The target is a DUF1488 domain-containing protein from an unclassified Pigmentiphaga.

Target sequence: MPHRLAAGTTPLATRDGVRFTLFHETRGPQVYEVDAQVLRTCFGAPDDRVDHLLTAYLAGQAEIHDVAAGVPGGPHGSVTRLGPEDFAGRQA

Starting antibody Fv (each chain numbered sequentially, with heavy and light residues marked H: and L: and target residues unprefixed): VH: QITLKESGPTLVKPTQTLTLTCTVSGFDLSRFGVHWIRQPPGKALEWLGVIWFKGNKHYNAAFMSRLTITKDNSKNQVVLTMNNMDPVDTATYYCARAGASSFYFAYWGQGTLVTVSS VL: DIQMTQSPSSLSASVGDRVTITCKASQDIKNELAWYQQKPGKAPKLLIYDASNRYTGVPDRFSGSGYGTDFTFTISSLQPEDIATYFCQQAYTQPATFGQGTKLEIK

Folding the sequences together gives this model.
């Protein structure tokens, strides 16, 4: 699905992950948060320090956004969380 | 039933390039990443790298200058290429799949011993 | 990289004994640690994940505990088929790293 980073927004990193907004042609703006665990295990963050998580997010941004675009959106105003299942695949 | 199987040469001369193929069954490479892990005889396992389901690759820094992992989802194949082999690279090479919610290796191939010698 | 240090390197015990193996991480890895069994000529088999959870099909005599840097793996009553090498592995960051292993033998 076509998407892009929403204009005028900046990713926000906390110790829990990185929050970002994508604009979708059909769904409009959607807020996501990629978990710190994903950034450590899939994108090389060495720990949960905010600057390390942000660096890993920025380095993996294209992949993270492509994954986010494929996840069903939640109710308007909600944050869609991206966990290990979304990146490493499902168990069974 | 989930299976992985490594195939390729068992003897390689120093300086040559190793190419191993992991053939998978029971899951889609478009939905799961595949890891390469090796074990030198009598030594600890060493994680080499991964190709994630979207095709992004992450390599252990110790090997990244010599290592390439590629895949073909339609053929159910993941390919490891390691350049400039040395006798210290003698090991059993495994491909493995982690569990869906973790970085734990729940599914392993039987492994293939690769010997590097003149 | 996170270093995983295992002790002891080898262990000999009798059938029915309680066996304990330890693993220490070079940094805090929370509970993100696995234990594997490996028999000669075979691939490792996942026994424990998240420090204390038994993987599907693993007998109750295998258990694990720990958080942070210090982890323990226990076989409550050793069986003859438990002869193997046991490894810990941290799943906290890439690259995944493994302990050197503990070779377990039956007296």
């Amino acid at each position: 699905m076509p998407h892009r980073l929403a204009a005028g927004t900046t990713p926000l990193a906390t110790r829990d992950g990185v929050r970002f907004t994508l604009f979708h042609e059909t769904r409009g703006p959607q807020v996501y948060e990629v978990d710190a665990q994903v950034l450590r295990t899939c994108f090389g963050a060495p720990d949960d320090r905010v600057d390390h998580l942000l660096t890993a997010y920025l380095a993996g941004q294209a992949e993270i956004h492509d994954v986010a675009a494929g996840v069903p959106g939640g109710p308007h105003g909600s944050v869609t969380r991206l966990g290990p299942e979304d990146f490493a695949g499902r168990q069974a | 039933q989930i299976t992985l199987k490594e195939s390729g040469p068992t003897l390689v001369k120093p300086t040559q390039t190793l190419t191993l193929t992991c053939t998978v069954s029971g899951f889609d490479l478009s939905r799961f990443g595949v890891h390469w892990i090796r074990q030198p005889p009598g030594k600890a396992l060493e994680w080499l790298g991964v190709i994630w389901f979207k095709g992004n690759k992450h390599y252990n820094a110790a090997f990244m200058s010599r290592l390439t992992i590629t895949k073909d989802n339609s053929k159910n194949q993941v390919v490891l290429t390691m350049n400039n082999m040395d006798p210290v690279d003698t090991a059993t090479y495994y491909c493995a799949r982690a569990g869906a919610s973790s970085f734990y290796f729940a599914y392993w191939g039987q492994g293939t011993l690769v010997t590097v010698s003149s | 990289d996170i270093q995983m240090t295992q002790s002891p390197s080898s262990l000999s015990a009798s059938v029915g004994d309680r066996v304990t193996i330890t693993c220490k991480a070079s940094q805090d890895i929370k509970n993100e640690l696995a234990w594997y069994q490996q028999k000669p000529g075979k691939a490792p088999k996942l026994l424990i994940y998240d420090a204390s959870n038994r993987y599907t099909g693993v007998p109750d005599r295998f258990s694990g505990s720990g958080y942070g840097t210090d982890f323990t793996f226990t076989i409550s009553s050793l069986q003859p088929e438990d002869i193997a090498t046991y490894f810990c592995q941290q799943a906290y960051t890439q690259p995944a790293t493994f302990g050197q292993g503990t070779k377990l033998e039956i007296k």

All structures and outcomes here come from computational prediction, and none has been confirmed by experiment.

Q: What happens on changing L:Glu32 to Trp in CDR-L1?

A: The mutation is predicted to impair binding severely, so the starting design remains the reference, the best design so far. L:Glu32 forms a salt bridge with the target's Arg40, whereas the Trp candidate cannot be placed reliably on the target. Losing the negative charge and adding a bulky ring may both contribute.

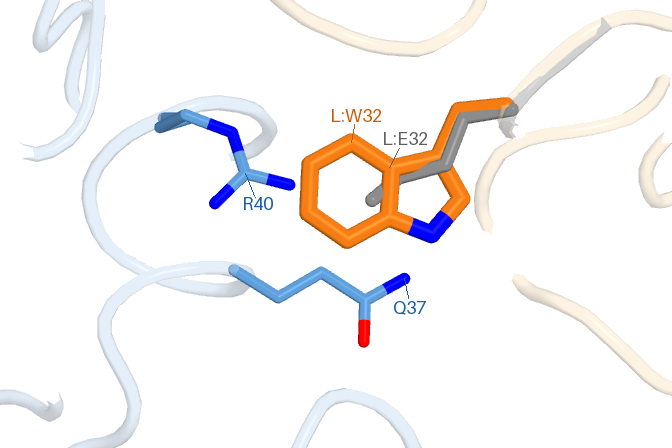
L:Glu32 to Trp is overlaid on the reference pose, with the old side chain in gray, the new one in orange, and target residues Gln37 and Arg40 in blue. Throughout, dashed lines are the polar contacts of just the one model drawn; only those that persist from model to model count as bonds in the text.

Q: How does L:Tyr55 to Leu, in CDR-L2, fare?

A: The prediction is essentially unchanged, and the reference keeps Tyr. Neither side chain makes a consistent contact with the target, which probably explains the indifference.

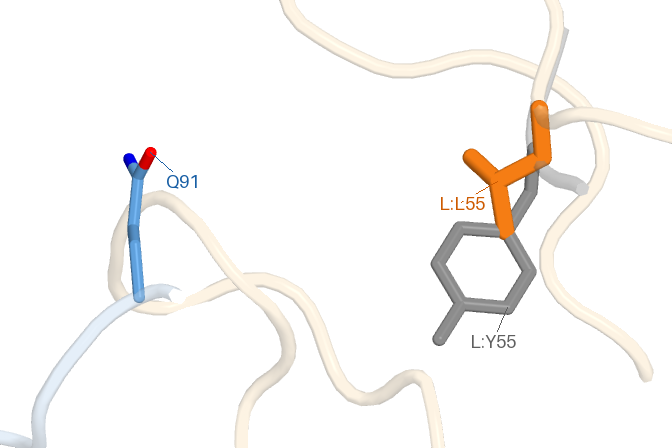
L:Tyr55 to Leu is shown with target residue Gln91.

Q: What does L:Thr93 to Trp do in CDR-L3?

A: It brings a large predicted loss and is dropped. The small Thr rests against Arg40 and Pro46, while with Trp the model finds no convincing arrangement of the complex. An indole ring may be too big for a place where the loop runs so close to the target.

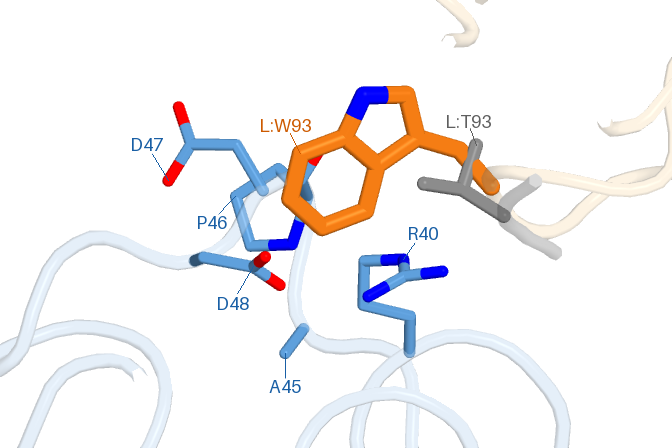
L:Thr93 to Trp is overlaid on the reference pose near target residues Arg40, Ala45 and Pro46.

Q: What about the neighboring position, with L:Tyr92 to Arg?

A: This candidate comes out far behind in the prediction, so Tyr stays. Tyr lies against Arg40 and Asp47, and its backbone hydrogen-bonds to Arg40. The Arg candidate has no dependable pose to inspect, but it gives up an aromatic surface and would put a positive charge beside the target's own arginine.

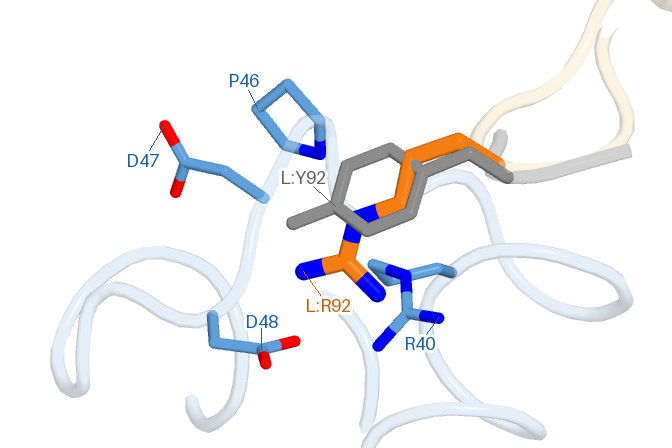
L:Tyr92 to Arg is overlaid on the reference pose near target residues Arg40, Asp47 and Asp48.

Q: What is the effect of H:Asn56 to Phe in CDR-H2?

A: It is predicted to improve binding, and the candidate becomes the reference. Asn touches Glu63 and hydrogen-bonds to it. Phe gives up that bond but spreads across both Glu63 and Asp66, and nearby H:Lys54 gains a salt bridge with Asp66. Even acidic side chains have carbon atoms that a ring can cover, and the broader packing plus the new ion pair seem to outweigh the lost bond.

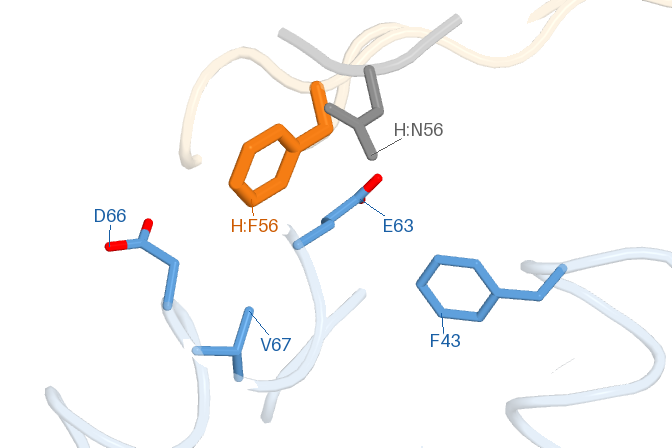
H:Asn56 to Phe is shown with target residues Phe43, Glu63, Asp66 and Val67.

Q: Back in CDR-L3, how does L:Thr93 to Glu compare?

A: The mutation is computed to be strongly unfavorable and is not kept. In the current reference, Thr contacts Arg40 and hydrogen-bonds to the backbone of Arg40 and Ala45. With Glu, the binder's placement becomes uncertain. Since Trp also does poorly, the position appears to need a short polar side chain that fits against the target's backbone, even with a positive charge nearby.

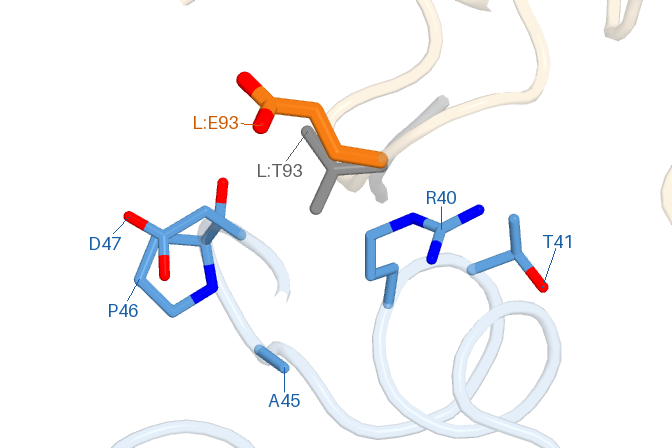
L:Thr93 to Glu is shown with target residues including Arg40, Ala45 and Asp47.

Q: What follows from H:Phe53 to Ile in CDR-H2?

A: The predicted effect is negative, and Phe is retained. Its ring covers Asp86, Phe87, Ala88 and Gly89, whereas Ile only grazes Asp86. Both residues are hydrophobic, so the difference probably lies in the reach and flat face of the ring.

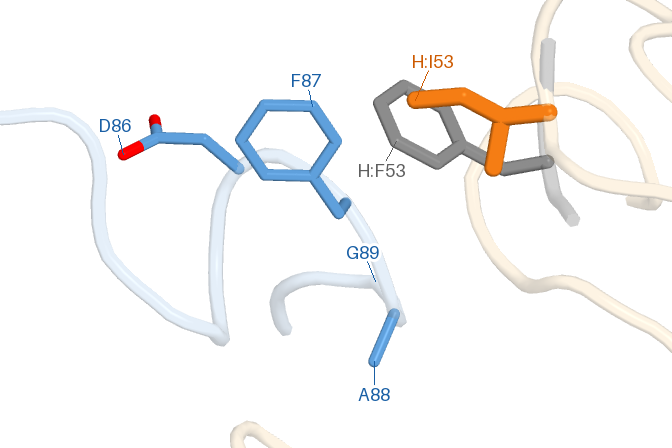
H:Phe53 to Ile is shown with target residues Asp86 through Gly89.

Q: In CDR-H1, what comes of H:Phe32 to Met?

A: The candidate is about level with the reference in the prediction and is not adopted. Phe sits against Arg90 and Gln91, and Met against Gly89 and Arg90. The flexible Met seems to offer comparable packing along the target's C-terminal tail.

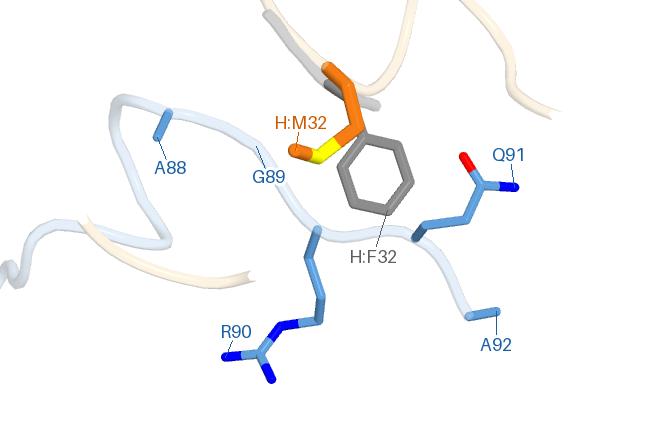
H:Phe32 to Met is shown with target residues Ala88 through Ala92.

Q: How does H:Phe103 to Trp play out in CDR-H3?

A: It is computed to be roughly neutral, so Phe stays. The larger ring turns a glancing contact with Thr41 into fuller packing, but a backbone hydrogen bond between H:Arg31 and Arg90 disappears. The two changes may cancel.

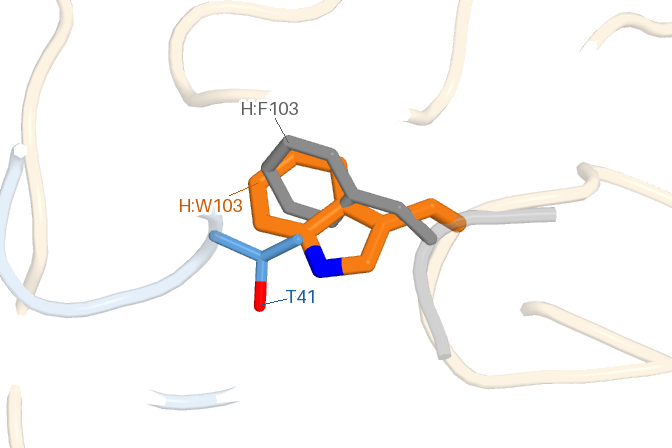
H:Phe103 to Trp is shown with target residue Thr41.

Q: What does L:Glu32 to Gln do in CDR-L1?

A: The result is a predicted loss, and Glu is kept. Gln has nearly the same shape and touches Gln37, but it offers Arg40 a neutral hydrogen bond in place of a salt bridge. L:Tyr92 also loses contact with Asp47. Together with the Trp result, this suggests that the negative charge itself matters, with Gln preserving only part of the interaction.

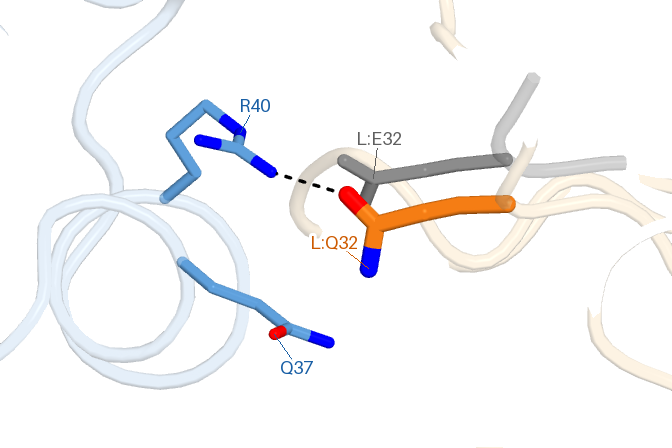
L:Glu32 to Gln is shown with target residues Gln37 and Arg40.

Q: What happens with H:His58 to Phe in CDR-H2?

A: The mutation is predicted to impair binding and is set aside. His nestles against Cys42 and Phe43 while hydrogen-bonding to Glu63 and the Cys42 backbone. Phe, lacking ring nitrogens, can make neither bond and contacts Gly44 instead. H:Phe53 also comes away from Asp86, Ala88 and Gly89, so the polar ring may help seat the whole loop.

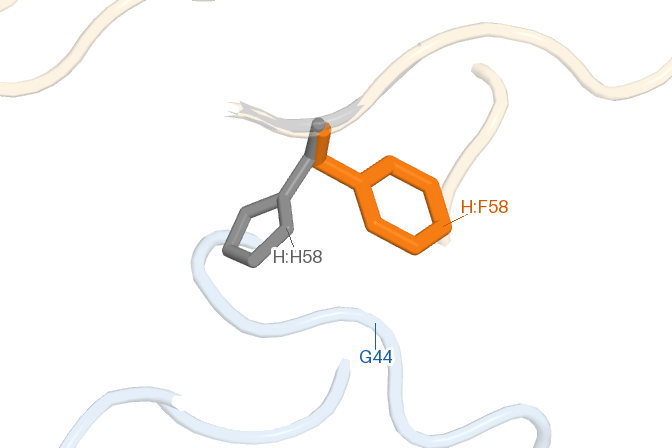
H:His58 to Phe is shown with target residue Gly44, with the earlier binder overlaid on the new pose.

Q: In the same loop, how does H:Trp52 to Arg fare?

A: It comes out ahead in the prediction and joins H:Phe56 in the reference. Trp leans on Cys42, Phe87 and Ala88. Arg keeps the Cys42 contact, hydrogen-bonds to that residue's backbone and forms a salt bridge with Glu63.

Elsewhere, H:His58 loses its own bond to Cys42, H:Phe53 loses contact with Asp86 and Ala88, and L:Glu32 picks up Gln37. Pairing a positive charge with Glu63 plausibly more than repays the packing given up.

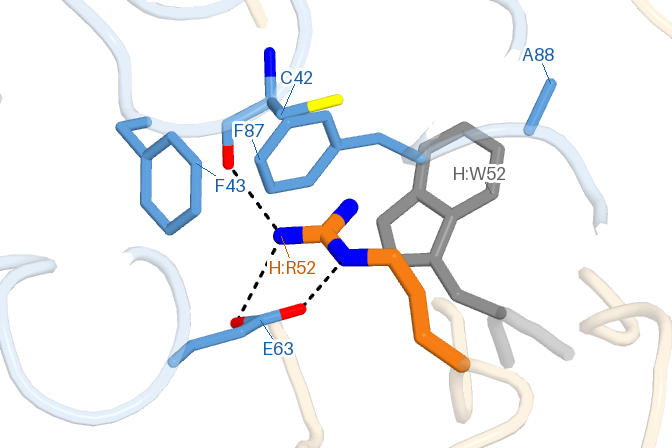
H:Trp52 to Arg is shown with target residues Cys42, Phe43, Glu63, Phe87 and Ala88.

Q: What is the effect of H:Ser101 to Asn in CDR-H3?

A: Predicted binding hardly moves, and Ser remains. Both small polar residues rest against Glu85. The backbone of L:Tyr92 gains a hydrogen bond to Thr41, without any clear benefit.

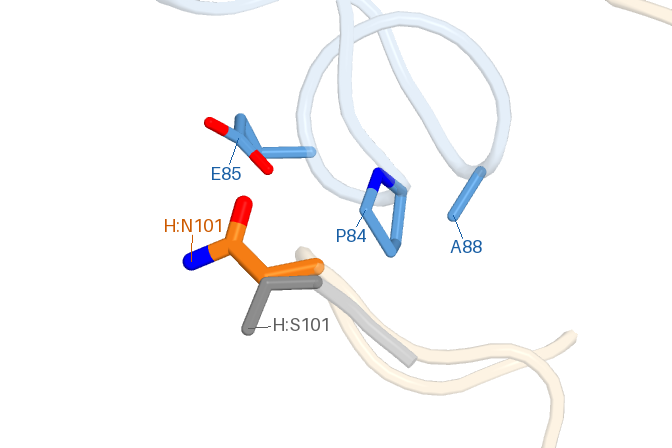
H:Ser101 to Asn is shown with target residues Pro84, Glu85 and Ala88.

Q: One position along, what about H:Ser102 to Met?

A: This gives a predicted gain and is carried into the reference. The residue's own contacts do not explain it, since Ser and Met both merely brush Ala88. Elsewhere, H:Phe103 gains packing against Gln37, the L:Tyr92 backbone bonds to Thr41, and L:Gln94 loses its packing against Thr41. The effect may be indirect, though the new hydrogen bond is unlikely to be the whole reason, as it also appears with H:Ser101 to Asn.

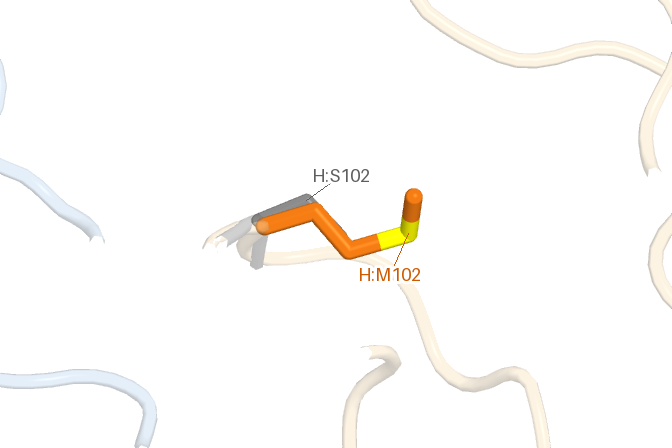
H:Ser102 to Met is shown with no target residue close enough to draw.

Q: How does L:Tyr92 to Arg behave alongside the updated heavy chain?

A: The predicted effect is again strongly negative, and the reference stands. Arg keeps the backbone bond to Thr41 but loses the one to Arg40, along with Tyr's packing against Arg40 and Asp47. Its charge sits near Arg40, where repulsion is likely. CDR-H2 contacts also rearrange: H:Phe56 leaves Ala62 and Glu63, H:Phe53 and H:Lys54 meet Glu63, and H:Arg52 replaces H:His58 against Phe43.

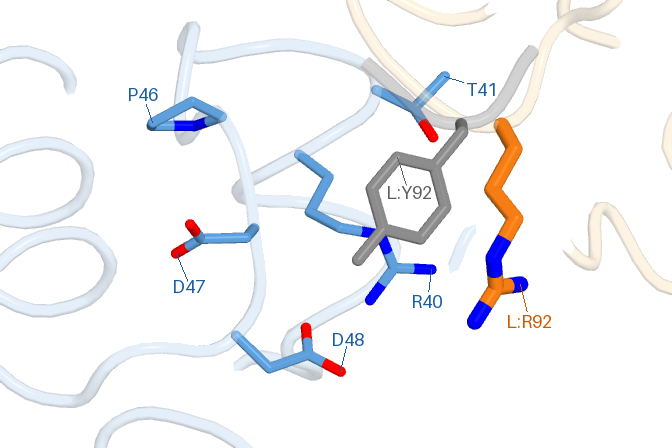
L:Tyr92 to Arg is shown with target residues including Arg40, Thr41 and Asp47.

Q: What does a small polar residue do here, with L:Tyr92 to Thr?

A: It produces a large predicted loss and is discarded. Thr still touches Arg40 and keeps the backbone bond to it, but the Asp47 contact and the Thr41 bond are gone. Although L:Gln94 gains contacts with Thr41, the H:Lys54 salt bridge to Asp66 breaks, H:Phe56 leaves Ala62 and H:His58 leaves Phe43. Thr is uncharged, so repulsion alone cannot explain this position's sensitivity.

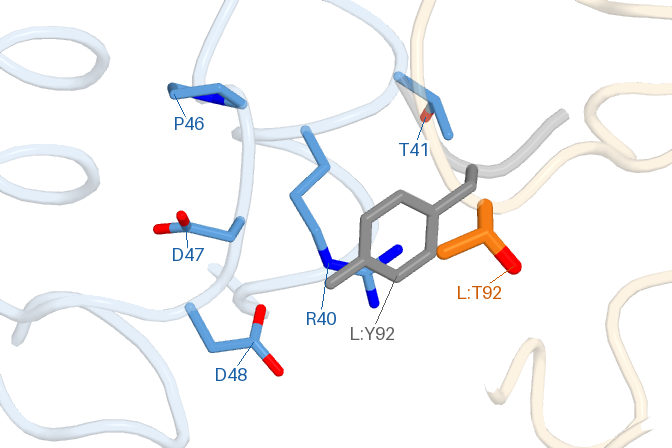
L:Tyr92 to Thr is shown with target residues including Arg40, Thr41 and Asp47.

Q: And a hydrophobic one, with L:Tyr92 to Leu?

A: This candidate falls far behind in the prediction, leaving Tyr in place. Leu keeps the backbone bond to Thr41 but contacts Gln37 instead of Arg40 and Asp47. The binder shifts on the target, and CDR-H2 trades contacts much as it does with L:Tyr92 to Arg. Arg, Thr and Leu all fail to span Arg40 and Asp47, which suggests that Tyr's long, flat side chain helps set the binder's orientation.

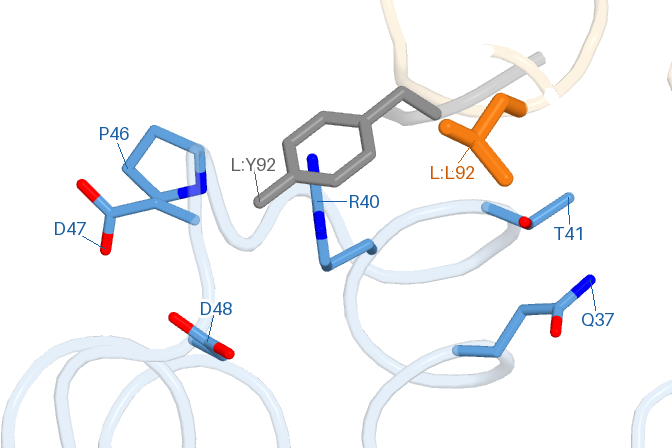
L:Tyr92 to Leu is shown with target residues including Gln37, Arg40, Thr41 and Asp47.

The best design overall combines H:Trp52 to Arg, H:Asn56 to Phe and H:Ser102 to Met with an unchanged light chain. It comes out far ahead of the starting design in the prediction, with a confidently modelled interface.

Final sequence: VH: QITLKESGPTLVKPTQTLTLTCTVSGFDLSRFGVHWIRQPPGKALEWLGVIRFKGFKHYNAAFMSRLTITKDNSKNQVVLTMNNMDPVDTATYYCARAGASMFYFAYWGQGTLVTVSS VL: DIQMTQSPSSLSASVGDRVTITCKASQDIKNELAWYQQKPGKAPKLLIYDASNRYTGVPDRFSGSGYGTDFTFTISSLQPEDIATYFCQQAYTQPATFGQGTKLEIK

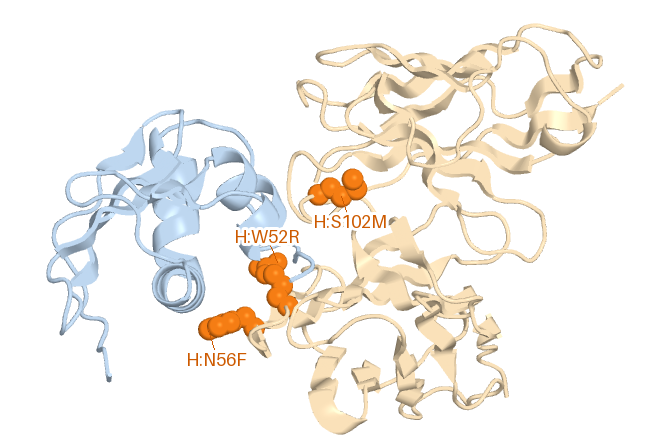
The final complex is shown with the target in pale blue, the binder in pale orange and the mutated side chains as orange spheres.

So what does this target want from a binder? Around Arg40, the predictions favor a negative charge at L:32, a tyrosine at L:92 that reaches Asp47, and a small hydrogen-bonding residue at L:93. The CDR-L3 backbone adds hydrogen bonds to Arg40 and Thr41. Every large predicted loss comes from altering one of these three side chains.

At the acidic helix bearing Glu63 and Asp66, the predictions favor positive charges supported by rings: H:Arg52 and H:Lys54 for salt bridges, H:Phe56 for packing and H:His58 for hydrogen bonding. Toward the target's C-terminus they prefer an aromatic ring at H:53. Met is favored over Ser at H:102 for unclear reasons, while H:32, H:101 and H:103 each tolerate the similar residue tried.

The changes the predictions argue against are removing the charge at L:32, replacing the tyrosine at L:92, placing a bulky or acidic residue at L:93, and giving up either the ring at H:53 or the polarity at H:58.